Antibody Fv variants against a clostridial P-II family nitrogen regulator

The binder covers a mostly helical surface of its target, a P-II family nitrogen regulator from Clostridia. Two helical stretches and an adjoining loop form a patch where charged and polar side chains lie alongside a hydrophobic isoleucine. The binder is an antibody Fv with a heavy chain, VH, and a light chain, VL. All structures and outcomes here are computed, and none comes from a measurement.

Target: MQVFVFVLNRTEYLEPLMQQFSDHGLKGATVLDSRGMARILVNADDMPMFSGLRALLEPERKSSKTIFCVMEDEQVRIARDIVNHVTGGLDHPDSGIMFAMPVTFVEGLVKRS

Starting design: VH: QVQLQESGPGLVKPSETLSLTCTVSGFSISGAYWHWVRQAPGKGLEWLGVIFNNGSTKYNTPFTSRLTISVDTSKNQFSLKLSSVTAADTAVYYCARSYPMAFEHWGQGTLVTVSS VL: EIVLTQSPDFQSVTPKEKVTITCRASQSVGTLLHWYQQKPDQSPKLLIKHGDTLESGIPSRFSGSGSGTDFTLTINSLEAEDAATYYCQQTLVTPSTFGQGTKLEIK

Numbering is sequential along each chain, and binder residues carry the prefix VH or VL. In the starting model, VH F52 and VH K58 meet target D23, VH Y33 lies against target G25, and VH M101, VL T91 and VL L92 contact target H24. On the other helix, CDR-H3 and VL L32 rest against target I78, while VL makes polar contacts with target E74, R77 and D81. Each design is made from the incumbent, the best design so far, and compared with it.

1. Problem: What does VH N53G, in CDR-H2, do to the starting design? Solution: It is predicted to weaken binding, so the start remains the incumbent. The asparagine only grazes target K27, and the glycine variant cannot be placed reliably on the target. Glycine may make the loop more flexible, but the contacts do not explain the result.

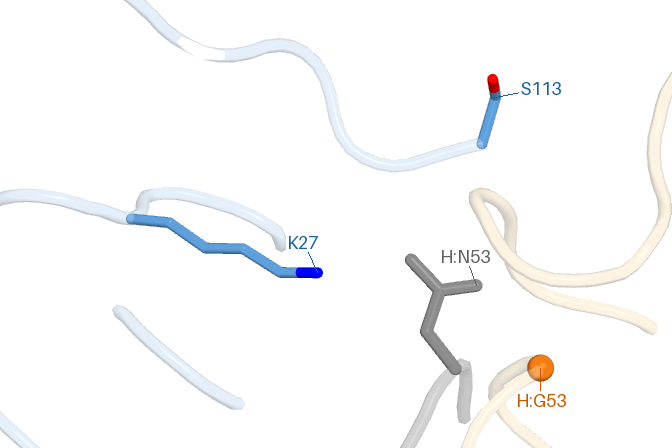
VH N53G near target K27 and S113, with the old side chain in gray, the new one in orange and target residues in blue. Only one of the repeated predictions is pictured each time, with dashes for its possible hydrogen bonds; the text goes by what most predictions agree on, which may be fewer bonds.

2. Problem: How does VH S56R, in the same loop, fare? Solution: Predicted affinity rises sharply, and this design becomes the incumbent. Serine has no lasting contact with the target, whereas arginine forms a salt bridge with target D23. Its length and positive charge probably let it reach an acid that serine cannot. The gain comes even though VH P100 stops packing against target I78.

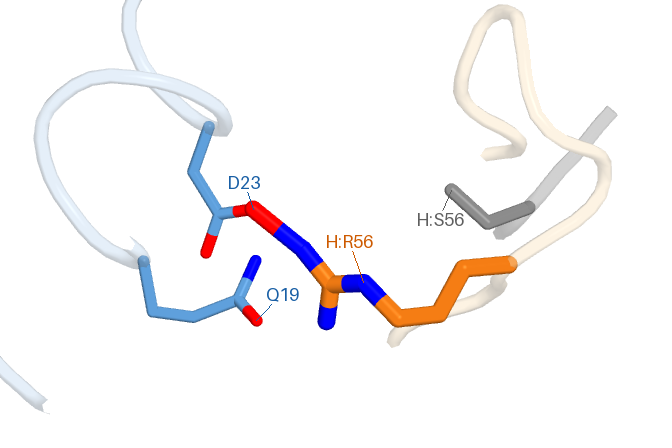
VH S56R with target Q19 and D23.

3. Problem: VH M101Y puts an aromatic ring in CDR-H3. What follows? Solution: The result is a predicted loss, and methionine stays. Methionine lies against target H24, while tyrosine lies against target I78 instead. VH F27 also loses its contact with target S113. A flexible side chain may fit beside the histidine more easily than a rigid ring does.

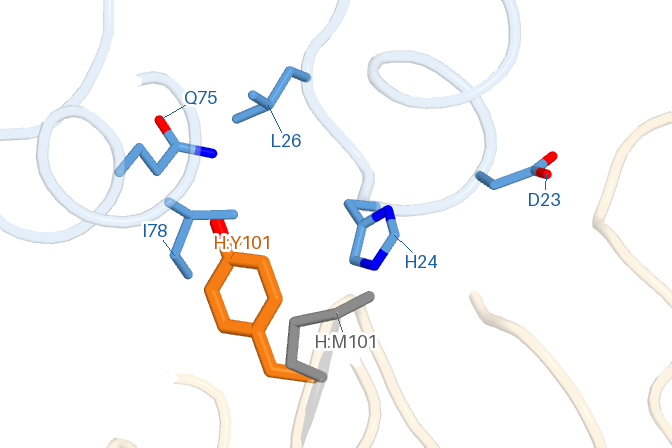
VH M101Y among target D23, H24, L26, Q75 and I78.

4. Problem: What is the effect of VL G30K, in CDR-L1? Solution: Predicted affinity falls steeply, and the change is dropped. Glycine sits at the edge of contact with target D81, and with lysine the model finds no dependable arrangement of the complex. A nearby acid is evidently not enough to make a positive charge useful. The loop may need glycine's small size or backbone freedom, though no contact establishes this.

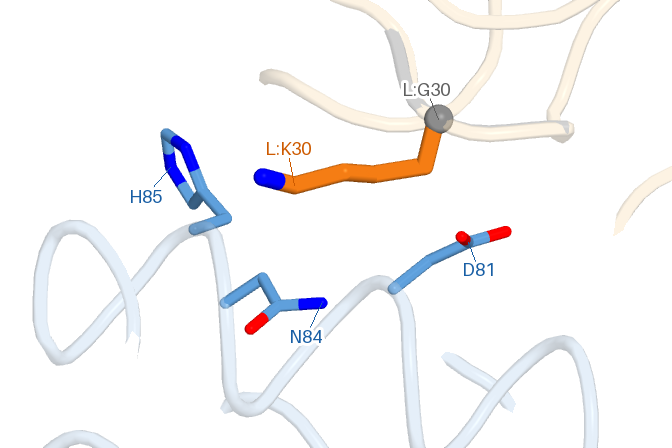
VL G30K laid onto the earlier design's pose, with target D81, N84 and H85.

5. Problem: VH Y33S shortens a CDR-H1 side chain but keeps a hydroxyl. How does it compare? Solution: It is predicted to weaken binding, so tyrosine is retained. In the incumbent, tyrosine hydrogen-bonds to the backbone of target S22 and rests on target G25. Serine makes no persistent contact, presumably because it is too short. VH P100 regains its packing against target I78, without making up the difference.

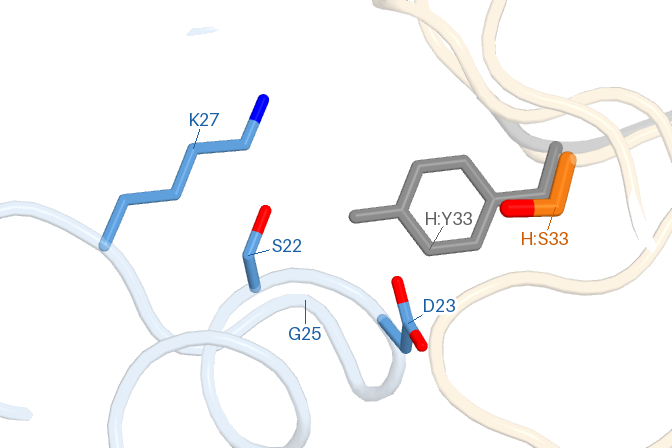
VH Y33S beside target S22, D23, G25 and K27.

6. Problem: What happens with VL L32Y, in CDR-L1? Solution: A large predicted loss leaves the incumbent in place. Leucine sits against target I78, a natural pairing of aliphatic side chains. The tyrosine variant has no trustworthy bound model, so its contacts are unknown. One plausible reading is that the longer ring and its polar tip do not fit against this helix.

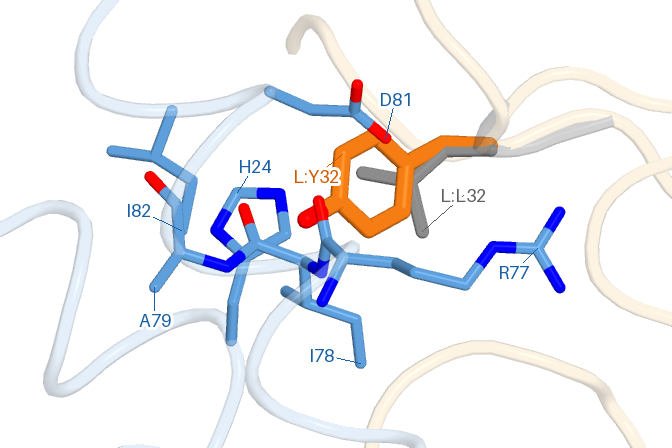
VL L32Y laid onto the earlier design's pose, with target H24, R77, I78, D81 and I82.

7. Problem: VH Y33H exchanges one CDR-H1 ring for another. What is the outcome? Solution: Predicted affinity falls, and the incumbent stands. Histidine only brushes target S22, D23 and G25, where tyrosine bonds to the S22 backbone and covers G25. Contacts of VH F27 with target S113 and of VL T31 with target R77 also disappear. A ring alone seems insufficient without tyrosine's reach.

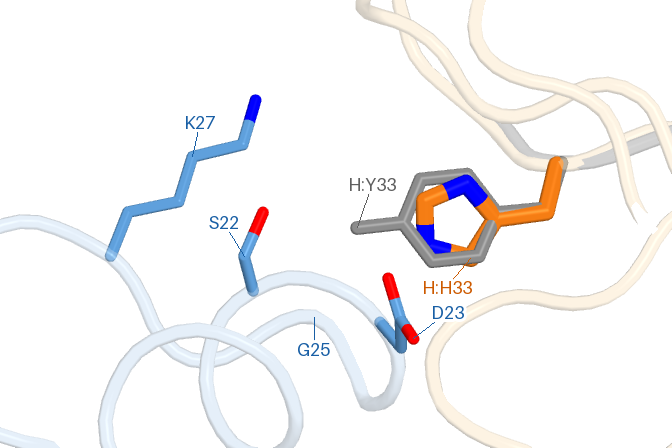
VH Y33H with target S22, D23, G25 and K27.

8. Problem: What does an acid in CDR-H2, VH N53E, do? Solution: Predicted affinity is about unchanged, so the change is not kept. Glutamate turns asparagine's faint contact with target K27 into a salt bridge, and VH Y33 gains a hydrogen bond to the backbone of target G25. However, VH F27 no longer rests on target S113, nor VL T31 on target R77. These gains and losses may offset each other.

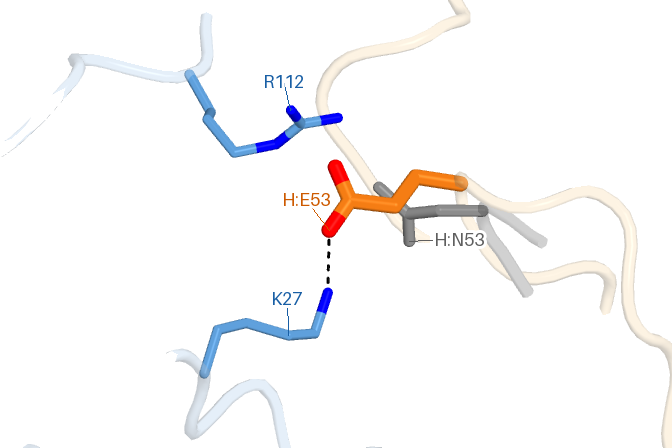
VH N53E with target K27 and R112.

9. Problem: How does VH Y33A, in CDR-H1, compare with the incumbent? Solution: It brings a predicted loss and is set aside. Alanine's methyl group keeps neither the hydrogen bond to the target S22 backbone nor the packing against target G25. VH P100 settles against target E74 and I78, but this does not compensate. Together with serine and histidine, alanine suggests that the position needs a long aromatic side chain with a polar tip.

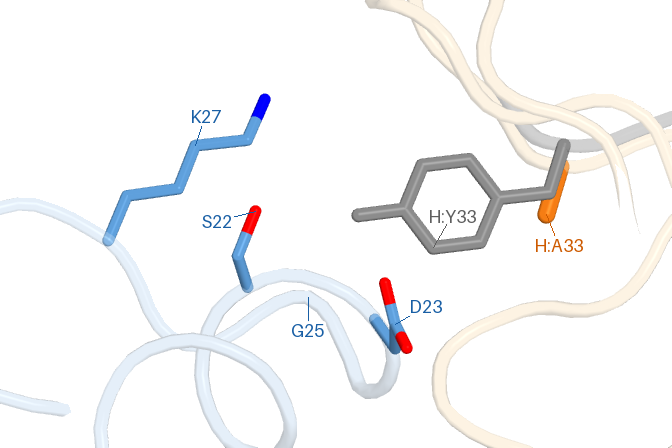
VH Y33A near target S22, D23, G25 and K27.

10. Problem: VH M101L places a branched side chain in CDR-H3. What results? Solution: Predicted binding holds roughly level, and methionine is carried forward. Leucine preserves the contact with target H24 and adds packing against target I78. Tyrosine also reaches that isoleucine but gives up the histidine, so contact with target H24 appears to be the more important job here.

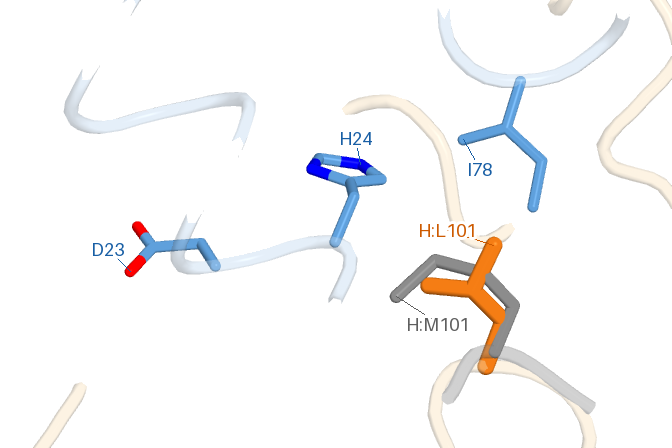
VH M101L beside target D23, H24 and I78.

11. Problem: What comes of VH S30M, in CDR-H1? Solution: There is no clear predicted gain or loss, and the incumbent is unchanged. Neither serine nor methionine holds a stable contact with the target. The added hydrophobic surface probably contributes little because it has nothing to rest against.

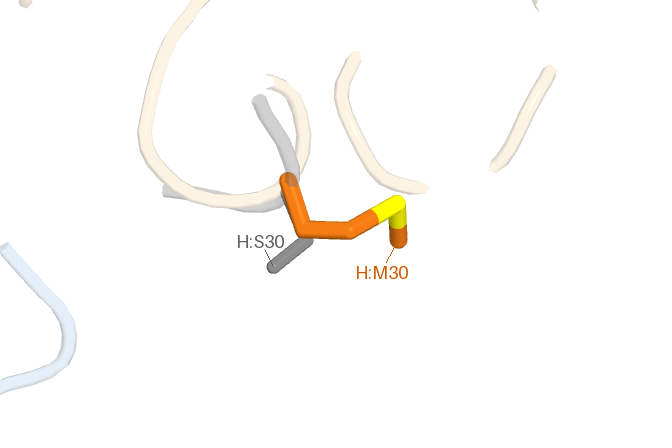
VH S30M, with no target residue close enough to be drawn.

12. Problem: VH S30G removes the side chain at that position. How does it fare? Solution: Predicted affinity stays about the same, and serine remains. Glycine just skims target S113, where serine has no regular partner. With both a larger and a smaller residue tolerated, this position seems peripheral to the interface.

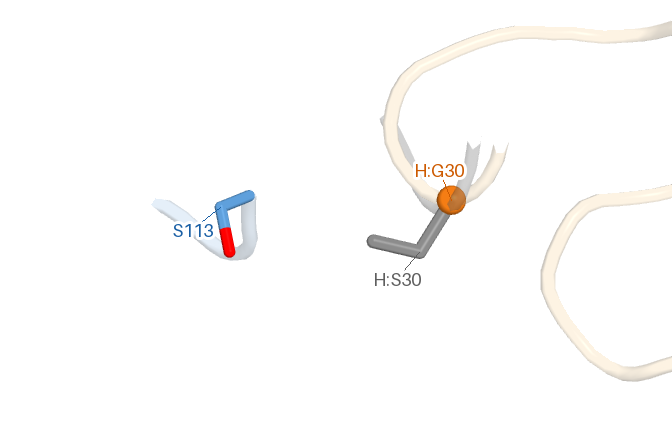
VH S30G with target S113.

13. Problem: What is the effect of VH N53D, in CDR-H2? Solution: It is predicted to strengthen binding and joins VH S56R in the incumbent. Where asparagine hardly reaches target K27, aspartate forms salt bridges with target K27 and R112. VH Y33 also gains hydrogen bonds to target K27 and the target G25 backbone. Since glutamate brings the same charge without a predicted gain, aspartate's shorter length probably matters, placing the acid without disturbing neighbouring contacts.

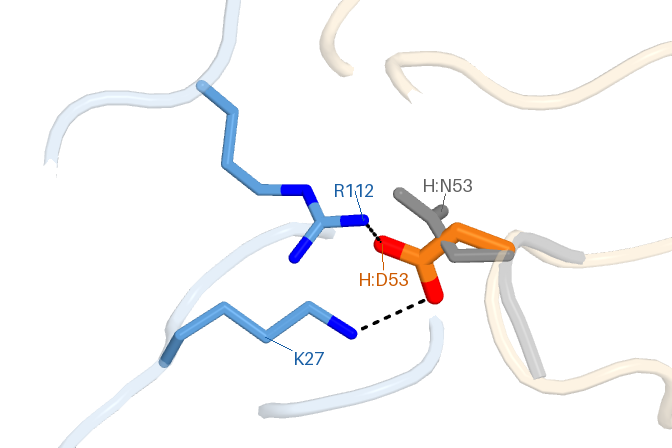
VH N53D beside target K27 and R112.

14. Problem: What follows from VL L92F, in CDR-L3? Solution: Predicted affinity falls, so leucine is kept. Phenylalanine retains the backbone hydrogen bond to target H24 and the packing against target D81 and H85, and it also reaches target I82. Yet VH Y33 loses its packing against target D23 and its bond to the target G25 backbone, and VL T91 loses its backbone bond to target H24. The ring may nudge the Fv out of position.

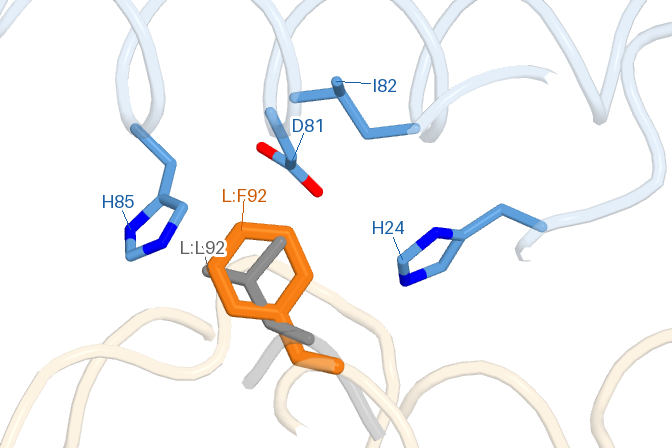
VL L92F among target H24, D81, I82 and H85.

15. Problem: VH D53T puts a neutral polar residue in CDR-H2. What happens? Solution: The change is predicted to weaken binding, and aspartate stays. Threonine hydrogen-bonds to target K27 but cannot form the salt bridges with target K27 and R112. VH Y33 also gives up its packing against target D23 and its bond to target K27. This supports the inference that the position benefits from negative charge as well as compact size.

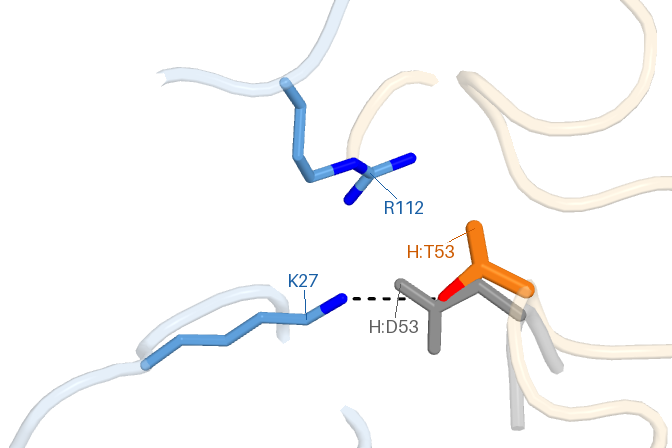
VH D53T near target K27 and R112.

16. Problem: How does VH P100L, in CDR-H3, compare? Solution: A predicted gain makes this design the incumbent. Proline lightly touches target H24 and I78, whereas leucine nestles against target G25, E74, Q75 and I78. The longer hydrophobic side chain probably fills space between the target's loop and helix. That appears to outweigh losing the VH Y33 bond to the target G25 backbone and the VH D53 salt bridge with target R112.

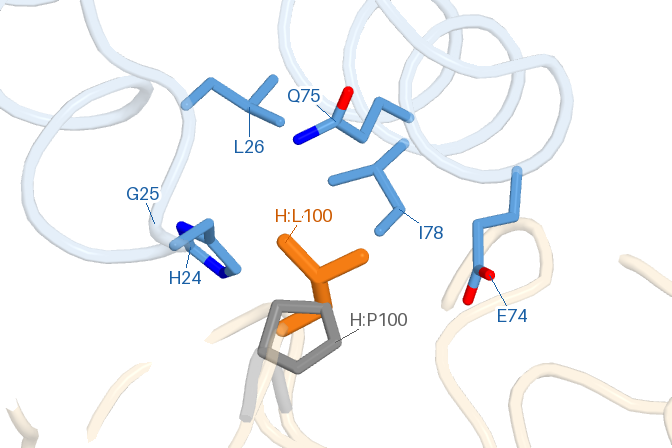
VH P100L among target H24, G25, L26, E74, Q75 and I78.

17. Problem: VH F52Y adds a hydroxyl to a CDR-H2 ring. What is the result? Solution: Predicted binding is much the same, and phenylalanine is retained. Either ring lies against target D23, and the hydroxyl picks up no new contact with the target. The shared ring seems to supply what this position contributes.

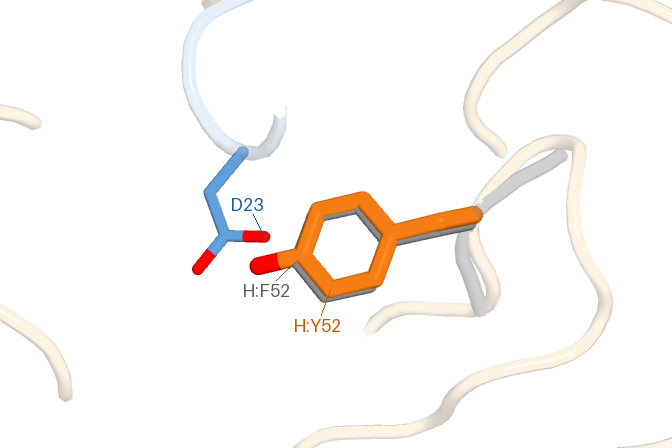
VH F52Y with target D23.

The best design overall is VH N53D + VH S56R + VH P100L, with VL unchanged. Its predicted affinity is far above that of the start, and its interface is modelled with confidence.

Final design: VH: QVQLQESGPGLVKPSETLSLTCTVSGFSISGAYWHWVRQAPGKGLEWLGVIFDNGRTKYNTPFTSRLTISVDTSKNQFSLKLSSVTAADTAVYYCARSYLMAFEHWGQGTLVTVSS VL: EIVLTQSPDFQSVTPKEKVTITCRASQSVGTLLHWYQQKPDQSPKLLIKHGDTLESGIPSRFSGSGSGTDFTLTINSLEAEDAATYYCQQTLVTPSTFGQGTKLEIK

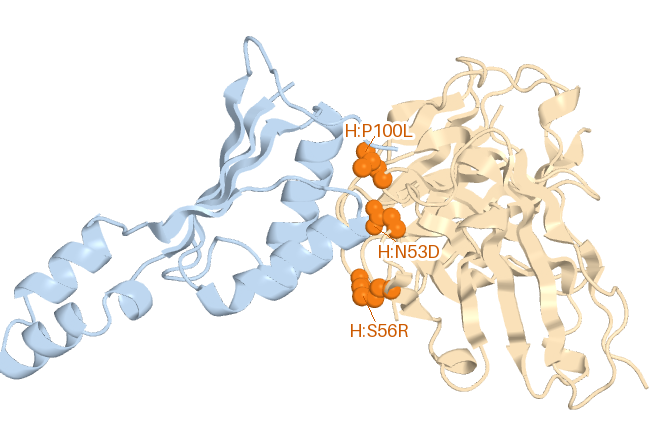
The whole final complex, with the target in pale blue, the binder in pale orange and the side chains that differ from the start as orange spheres.

On this target, the predictions favor complementary charges in CDR-H2: a long basic side chain at VH 56 to join VH K58 at target D23, and a short acid at VH 53 facing target K27. Either phenylalanine or tyrosine serves at VH 52. They favor tyrosine at VH 33, which spans target S22, D23, G25 and K27. Around target H24 and I78 they favor nonaromatic hydrophobic residues: leucine at VH 100 and VL 32, and methionine or leucine at VH 101.

VL supplies further contacts along the helices. VL L92 lies against target D81 and H85 and, like VL T91, makes a backbone hydrogen bond to target H24. VL T31 bonds to target D81, VL H50 to target E74 and R77, and VL D52 pairs with target R77, although no design tests these polar residues.

The predictions argue against the aromatic replacements tried at VH 101, VL 32 and VL 92, lysine in place of VL G30, smaller residues at VH 33, and glycine or threonine at VH 53. They are indifferent to the changes tried at VH 30. An added contact does not guarantee a predicted gain, so each one is best weighed against what the rest of the interface gives up.